The target was a bacterial gamma-glutamylcyclotransferase AIG2-like domain-containing protein.

Target sequence: MLRPRPLFAYGTLQPGLAPAAIAALAARLRSAGEGRVRGVLYDLGPYPGVVLDPEAETWVFGTVLAVPDDSLLGELDRYEGPEFHRTETEALLTSGARLRCWIYEFRGNLRGAKIVVSGKWDGPLL

Starting minibinder sequence: MKKLTAEEVEDAMALNYKIYDEIKELAKKTGGKDPEIESILEILDEIQDNLQAELLELKIEAKEKQ

In silico complex, binder last:
């Protein structure tokens, strides 16, 4: 049976960045490598948010994660909460391969949020 | 037994995507109403999903051997 569509993670679901509260969920996501999507990455404080934009001049970098089954996607939907919407995107692997992925796009209030110019979130700053 | 490498799967995915784009352009020229052309696009879509799933398994397997 084929796996569900993979997840492109750019924030707390990335390997090594998951807080303890979701470590069990994050452990069920297996890394298939690094990639990027077109959009703008915002620093929302304890976590980032992406706004997808196929016309953006910028990339958001992250990790492509294999999803074991659809029930995990349901659990992730509850964890991400109402301001994040699971949408479809096309991610580019470092090899250049194009993958159809799920992503949690931020649809909430950006007032006061700063753009992460590098496009890469490495966790909260020390 | 001829198992494709990740690179070979990626090459197949790139070719499938290119063919998809060319068939999509043909569909525009026919007004998007030819059911055989639409059926071809659905097949190419399914091939892409299958190749993508295989690529993911190969990538995971490679990382776990590291």
């Amino acid at each position: 049976m084929l796996r569900p569509r993979p997840l492109f993670a750019y924030g707390t679901l990335q390997p090594g960045l998951a807080p303890a509260a979701i470590a069990a969920l994050a452990a069920r996501l297996r890394s298939a490598g690094e990639g990027r999507v077109r959009g703008v990455l915002y620093d929302l404080g304890p976590y980032p948010g992406v706004v997808l934009d196929p016309e953006a001049e910028t990339w958001v970098f992250g990790t492509v994660l294999a999803v074991p089954d659809d029930s995990l996607l349901g659990e992730l939907d509850r964890y991400e909460g109402p301001e994040f919407h699971r949408t479809e995107t096309e991610a580019l692997l470092t090899s250049g391969a194009r993958l159809r992925c799920w992503i949690y796009e931020f649809r909430g209030n950006l007032r006061g949020a700063k753009i992460v110019v590098s496009g890469k979130w490495d966790g909260p700053l020390l | 037994m001829k198992k494709l490498t990740a690179e070979e799967v990626e090459d197949a995915m790139a070719l499938n995507y290119k063919i998809y784009d060319e068939i999509k352009e043909l569909a525009k020229k026919t007004g998007g109403k030819d059911p055989e052309i639409e059926s071809i696009l659905e097949i190419l879509d399914e091939i892409q999903d299958n190749l993508q799933a295989e690529l993911l398994e190969l990538k995971i397997e490679a990382k776990e051997k590291q």

All structures and outcomes described here were computed, and none was measured in a laboratory.

## Step 1: E64M

With the swap E64M, the binder was predicted to bind the target less strongly. Glu64, in the binder's second helix, had formed a salt bridge with target Arg30, which uncharged methionine could not replace. The variant could not be placed reliably on the target, and the starting design remained the parent sequence.

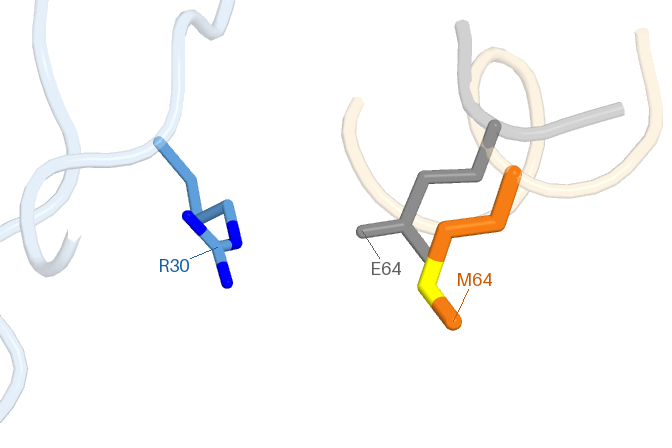
E64M beside target Arg30, with the old side chain in gray, the new one in orange and the target in blue. Only one of the repeated predictions is pictured each time, with dashes for its possible hydrogen bonds; the discussion ignores those that don't recur across predictions.

## Step 2: K59E

Placed in the parent sequence, K59E shifted predicted binding unfavorably. Lys59, in the second helix, had rested against target Ala32. No dependable model of the variant complex emerged, but a shorter, acidic side chain may have been a poor partner for this nonpolar spot.

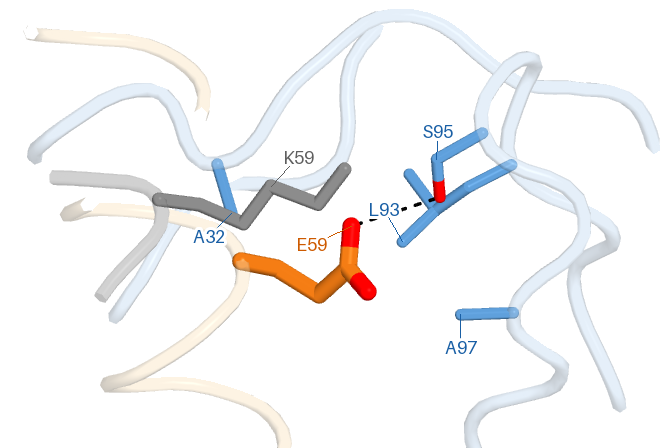
K59E with target Ala32, Leu93, Ser95 and Ala97.

## Step 3: E10V

Between E10V and the parent sequence, the predicted advantage lay with the parent. Glu10, in the first helix, had hydrogen-bonded to target Ser95 and lain against Ala97. Valine's side chain could make no such bond, a plausible cause of the decline, although the variant's position was uncertain.

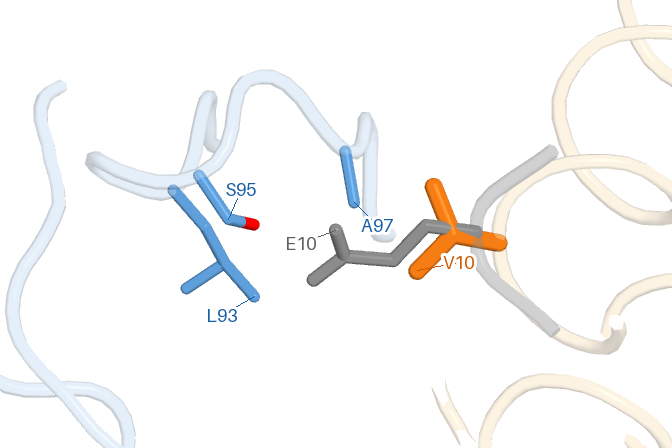
E10V with target Leu93, Ser95 and Ala97.

## Step 4: E57Y

For E57Y, the computed verdict was worse. Glu57, in the second helix, had lain along target Arg3 and formed a salt bridge with it. Tyrosine added bulk and removed the negative charge, either of which might explain why no convincing binding arrangement was found.

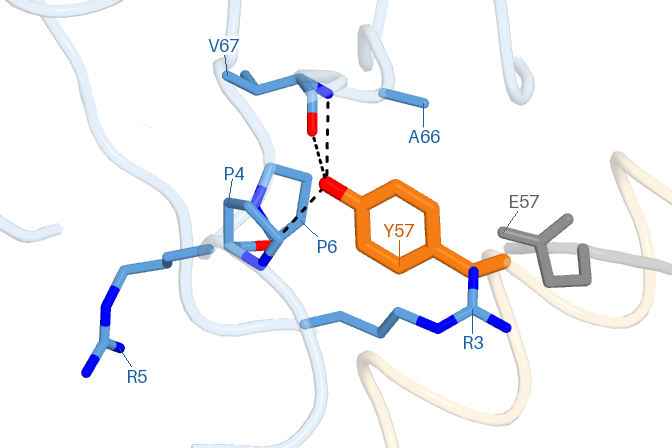
E57Y with target Arg3, Pro4, Arg5, Pro6, Ala66 and Val67.

## Step 5: M13A + E57G

M13A + E57G was predicted to be detrimental to binding. Met13, in the first helix, had only grazed target Arg98 and Leu99. Glycine at position 57 removed the acid that paired with target Arg3, and it also tends to destabilize helices. The complex was poorly defined, and the effects of the swaps could not be separated.

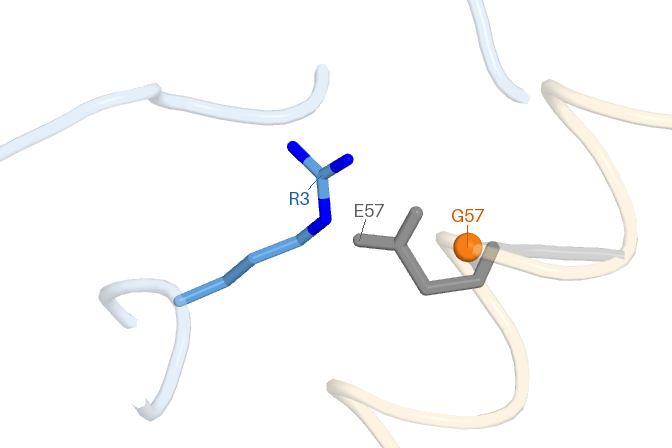
E57G beside target Arg3.

## Step 6: Q52K

Carrying Q52K, the modelled complex appeared far less stable than that of the parent sequence. Gln52, in the second helix, had fitted against target Leu99 and Arg100 and hydrogen-bonded to the Arg100 backbone. The variant had no trustworthy placement, but losing the amide and bringing a positive charge close to an arginine were both likely liabilities.

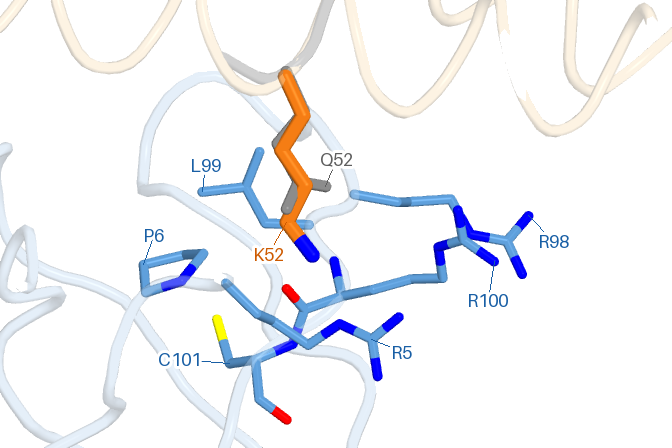
Q52K laid onto the earlier design's pose, near target Arg98, Leu99 and Arg100.

## Step 7: K59F + K63F

With K59F + K63F, the binder was expected to bind about as strongly as before. Phe59 kept the lysine's contact with target Ala32 and also reached Leu93, Ala97 and Leu99. Phe63, a turn further along, retained target Ser31 and added Gly33, while binder Asn50 met target Leu2. However, binder Glu10 lost its hold on Ser95 and Ala97, and binder Tyr17 lost its hydrogen bond to Arg98. Gains on the second helix may have been offset by losses on the first, and the pair was not kept.

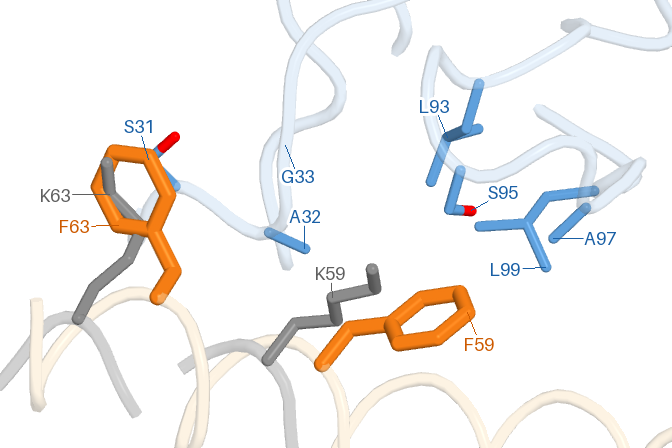
K59F + K63F with target Ser31, Ala32, Gly33, Leu93, Ala97 and Leu99.

## Step 8: Q52W + I60L

Introducing Q52W + I60L moved predicted binding sharply in the unfavorable direction. Tryptophan replaced the Gln52 amide that had bonded to the target's Arg100 backbone, and leucine altered the branching of Ile60, which had rested on target Arg30 and Ala32. Crowding at position 52 was one possible cause, but the swaps came together and gave no reliable structure.

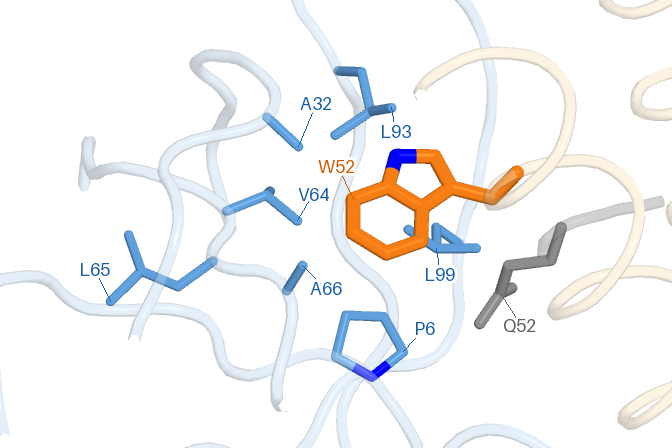
Q52W with target Pro6, Ala32, Val64, Ala66, Leu93 and Leu99.

## Step 9: D45N + L56W

Set against D45N + L56W, the parent sequence held the predicted advantage. In the second helix, Asp45 had formed a salt bridge with target Arg100, and Leu56 had leaned on target Pro6. The lost charge or the much larger ring could have been responsible, and the model was too uncertain to distinguish them.

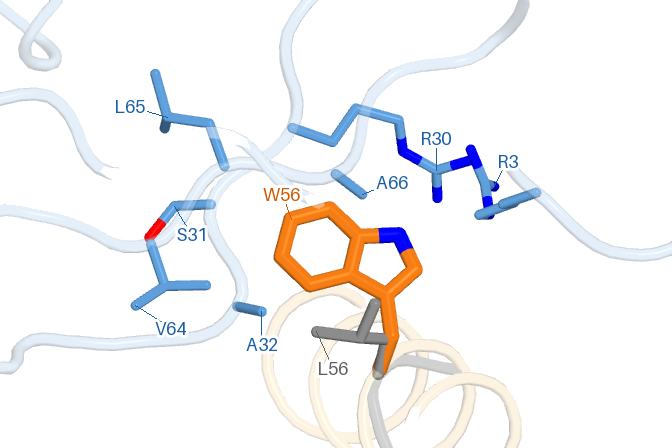
L56W laid onto the earlier design's pose, near target Arg3, Arg30, Ala32, Val64 and Ala66.

## Step 10: K63I

For K63I, the computed verdict was better. Lys63, near the end of the second helix, had touched target Ser31, whereas isoleucine settled against Ala32. A compact hydrophobic side chain probably suited this alanine on the target's strand better than a flexible, charged one. The variant became the parent sequence.

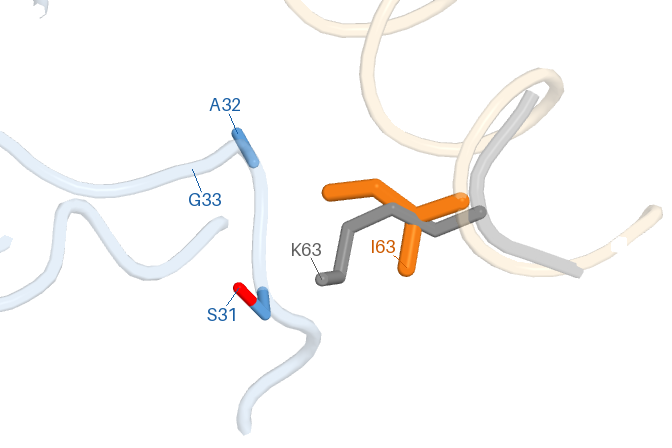
K63I with target Ser31, Ala32 and Gly33.

## Step 11: Y17W

Applied to the new parent sequence, Y17W was predicted to benefit binding. Tyr17, in the first helix, had lain against target Arg98 and hydrogen-bonded to it. Tryptophan bonded to the Arg98 backbone and spread across Glu90, Arg98 and Arg100, suggesting that a broad ring with a hydrogen-bond donor suited these long side chains.

Nearby, binder Asp21 gained a salt bridge with Arg98, binder Tyr20 a hydrogen bond to Arg100, and binder Met13 a contact with Leu99, although binder Asp49 lost its salt bridge with Arg100. Y17W was carried forward alongside K63I.

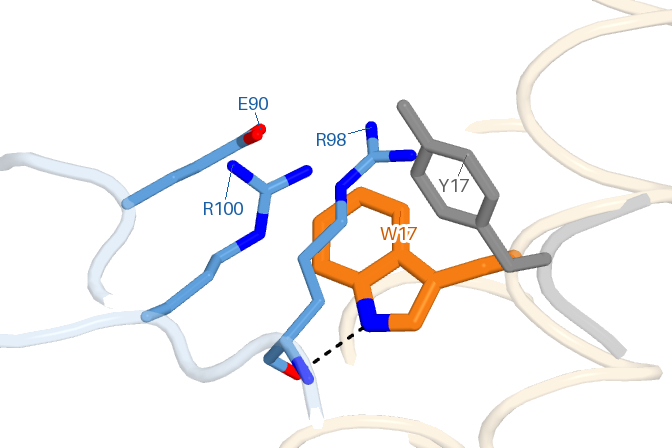
Y17W with target Glu90, Arg98 and Arg100.

## Step 12: D45N + I60Y

With D45N + I60Y, the modelled complex looked less stable than the parent's. Asn45 made no lasting contact in place of the salt bridge to target Arg100. Tyr60 left target Arg30 and Ala32 for Arg3, Pro4 and Ala66, hydrogen-bonding to the backbone of Pro4 and Val67. The binder shifted, and its first helix gained contacts along target Ser95 to Ala97, but Trp17 lost Glu90, Arg100 and its bond to the Arg98 backbone. The new contacts apparently failed to compensate, though neither swap could be blamed alone.

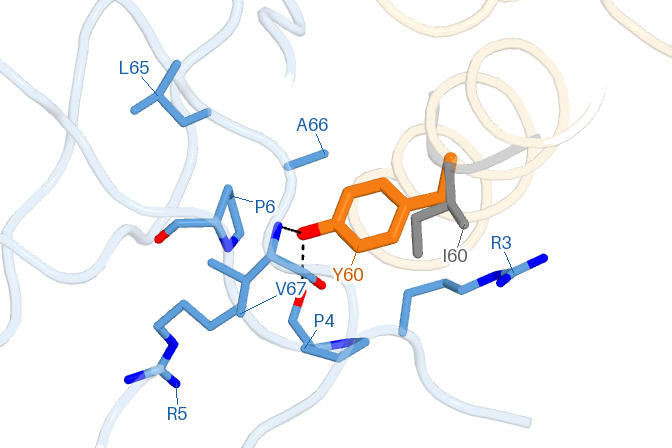
I60Y with the old binder laid onto the new pose, near target Arg3, Pro4, Ala66 and Val67.

## Step 13: Q52E

Bearing Q52E, the binder was predicted to bind less strongly. Glutamate stayed against target Leu99 and Arg100 but exchanged the backbone hydrogen bond for a salt bridge with Arg100. Binder Asp49 also regained Arg100, and binder Leu56 reached Ala32 and Ala66, while the first helix loosened at Met13, Trp17 and Tyr20. Together with the lysine result, this suggested that a neutral amide able to bond to the target's backbone served better here than either charge.

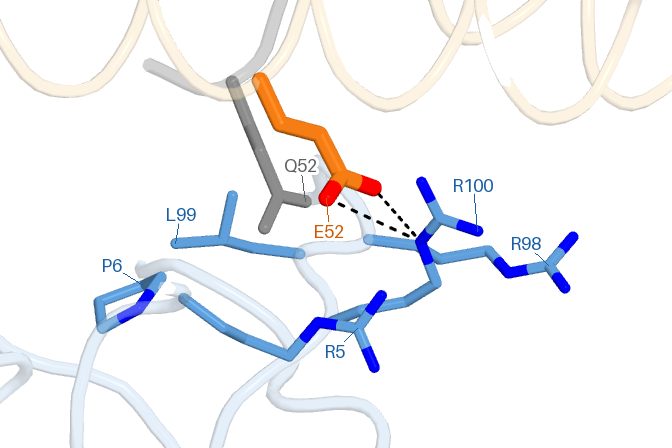
Q52E with target Arg5, Pro6, Arg98, Leu99 and Arg100.

## Step 14: M13L + E57D

In the parent sequence, M13L + E57D left predicted binding about where it was. Leu13 only brushed target Arg98 and Leu99, whereas methionine had packed against Leu99. Asp57 preserved the salt bridge with target Arg3, consistent with charge mattering more than length at this position. Binder Tyr20 and Gln48 lost hydrogen bonds to Arg100 and the Arg98 backbone, respectively, at little apparent cost. The parent sequence was retained.

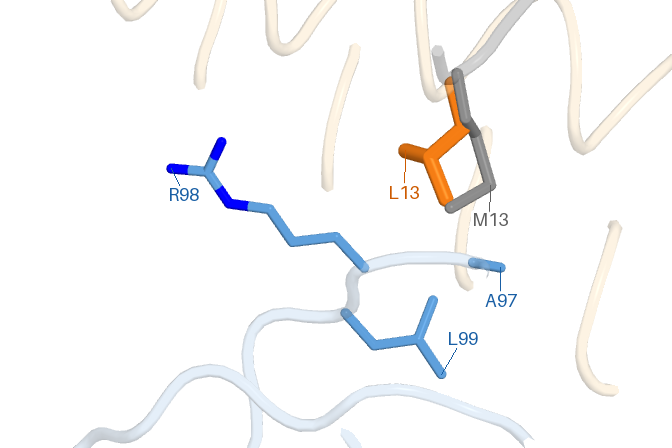
M13L with target Ala97, Arg98 and Leu99.

## Step 15: T30S + Q48I

Between T30S + Q48I and the parent sequence, the predicted advantage went to the variant. Binder position 30, in the first helix, had no persistent target contact before or after. In the second helix, Ile48 gave up the glutamine's bond to the target's Arg98 backbone and only skimmed Arg100. Binder Asp49 switched its salt bridge from Arg5 to Arg100 and binder Glu57 packed against Arg3, while Met13 lost Leu99 and Tyr20 its bond to Arg100. These contacts did not clearly explain the gain, and neither swap was tested alone. Both entered the parent sequence.

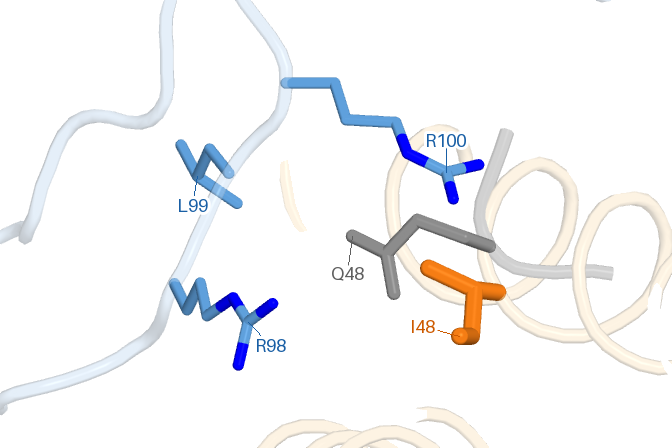
Q48I with target Arg98, Leu99 and Arg100.

## Step 16: L55R

For L55R, the computed verdict was far worse. Leu55, in the second helix, had sat in light contact with target Leu93, Ala97 and Leu99. Arginine packed against Leu93 and bonded to the Arg98 backbone, and binder Asp49 regained Arg5. However, binder Trp17 lost its own bond to that backbone, and binder Glu10 lost Ser95 and Ala97. The long, charged side chain seemed to intrude on a nonpolar patch at the first helix's expense, and the swap was not kept.

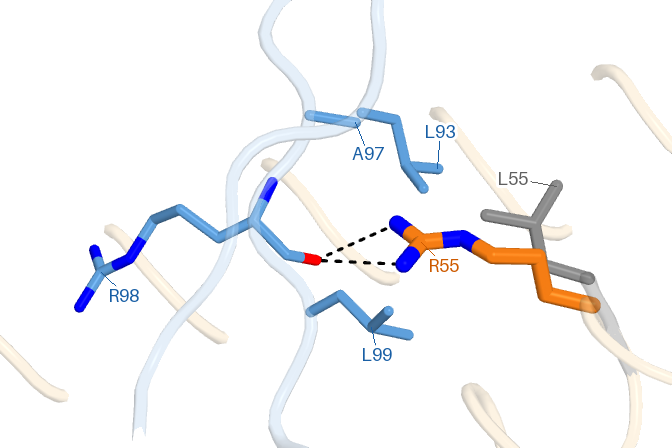
L55R with target Leu93, Ala97, Arg98 and Leu99.

## The resulting design and the target's preferences

The best design carried Y17W + T30S + Q48I + K63I. It was predicted to bind far better than the starting design, and its interface was modelled with confidence.

Final sequence: MKKLTAEEVEDAMALNWKIYDEIKELAKKSGGKDPEIESILEILDEIIDNLQAELLELKIEAIEKQ

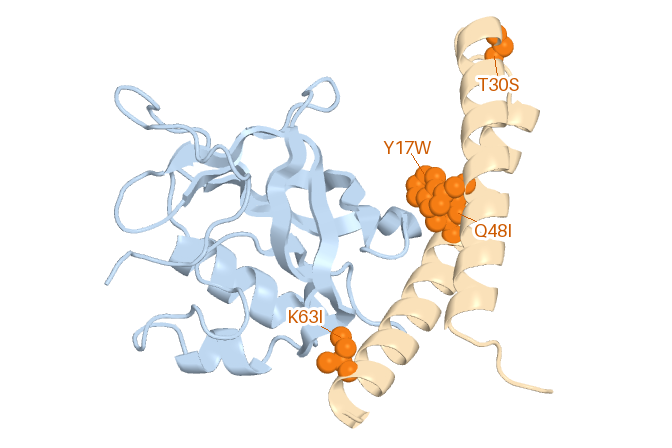
The whole final complex, with the target in pale blue, the binder in pale orange and the side chains that differ from the start as orange spheres.

The predictions favored a binder that engaged the target's Arg98 to Arg100 strand with both helices. Tryptophan at binder position 17 and glutamine at 52 each combined packing with a hydrogen bond to the target's backbone. Around them, acidic residues met the target's arginines: Asp21 paired with Arg98, Asp45 and Asp49 with Arg100, Glu57 with Arg3, and Glu64 with Arg30. Aspartate also appeared acceptable at 57, and Glu10 supplied a hydrogen bond to target Ser95.

Near target Pro6 and Ala32, the predictions favored medium-sized hydrophobic side chains, namely Leu56, Ile60 and Ile63, with the clearest evidence at 63. Position 59 accommodated lysine or, in a paired swap, phenylalanine, but glutamate fared worse.

The changes to avoid, on this computed evidence, were replacing Gln52, placing arginine at 55 and removing the acids at 10, 57 or 64. Asparagine at 45 and large aromatic residues at 56 or 60 were also suspect, though seen only in pairs. New contacts did not ensure better predicted binding when they came at the cost of those made by Glu10 or Trp17.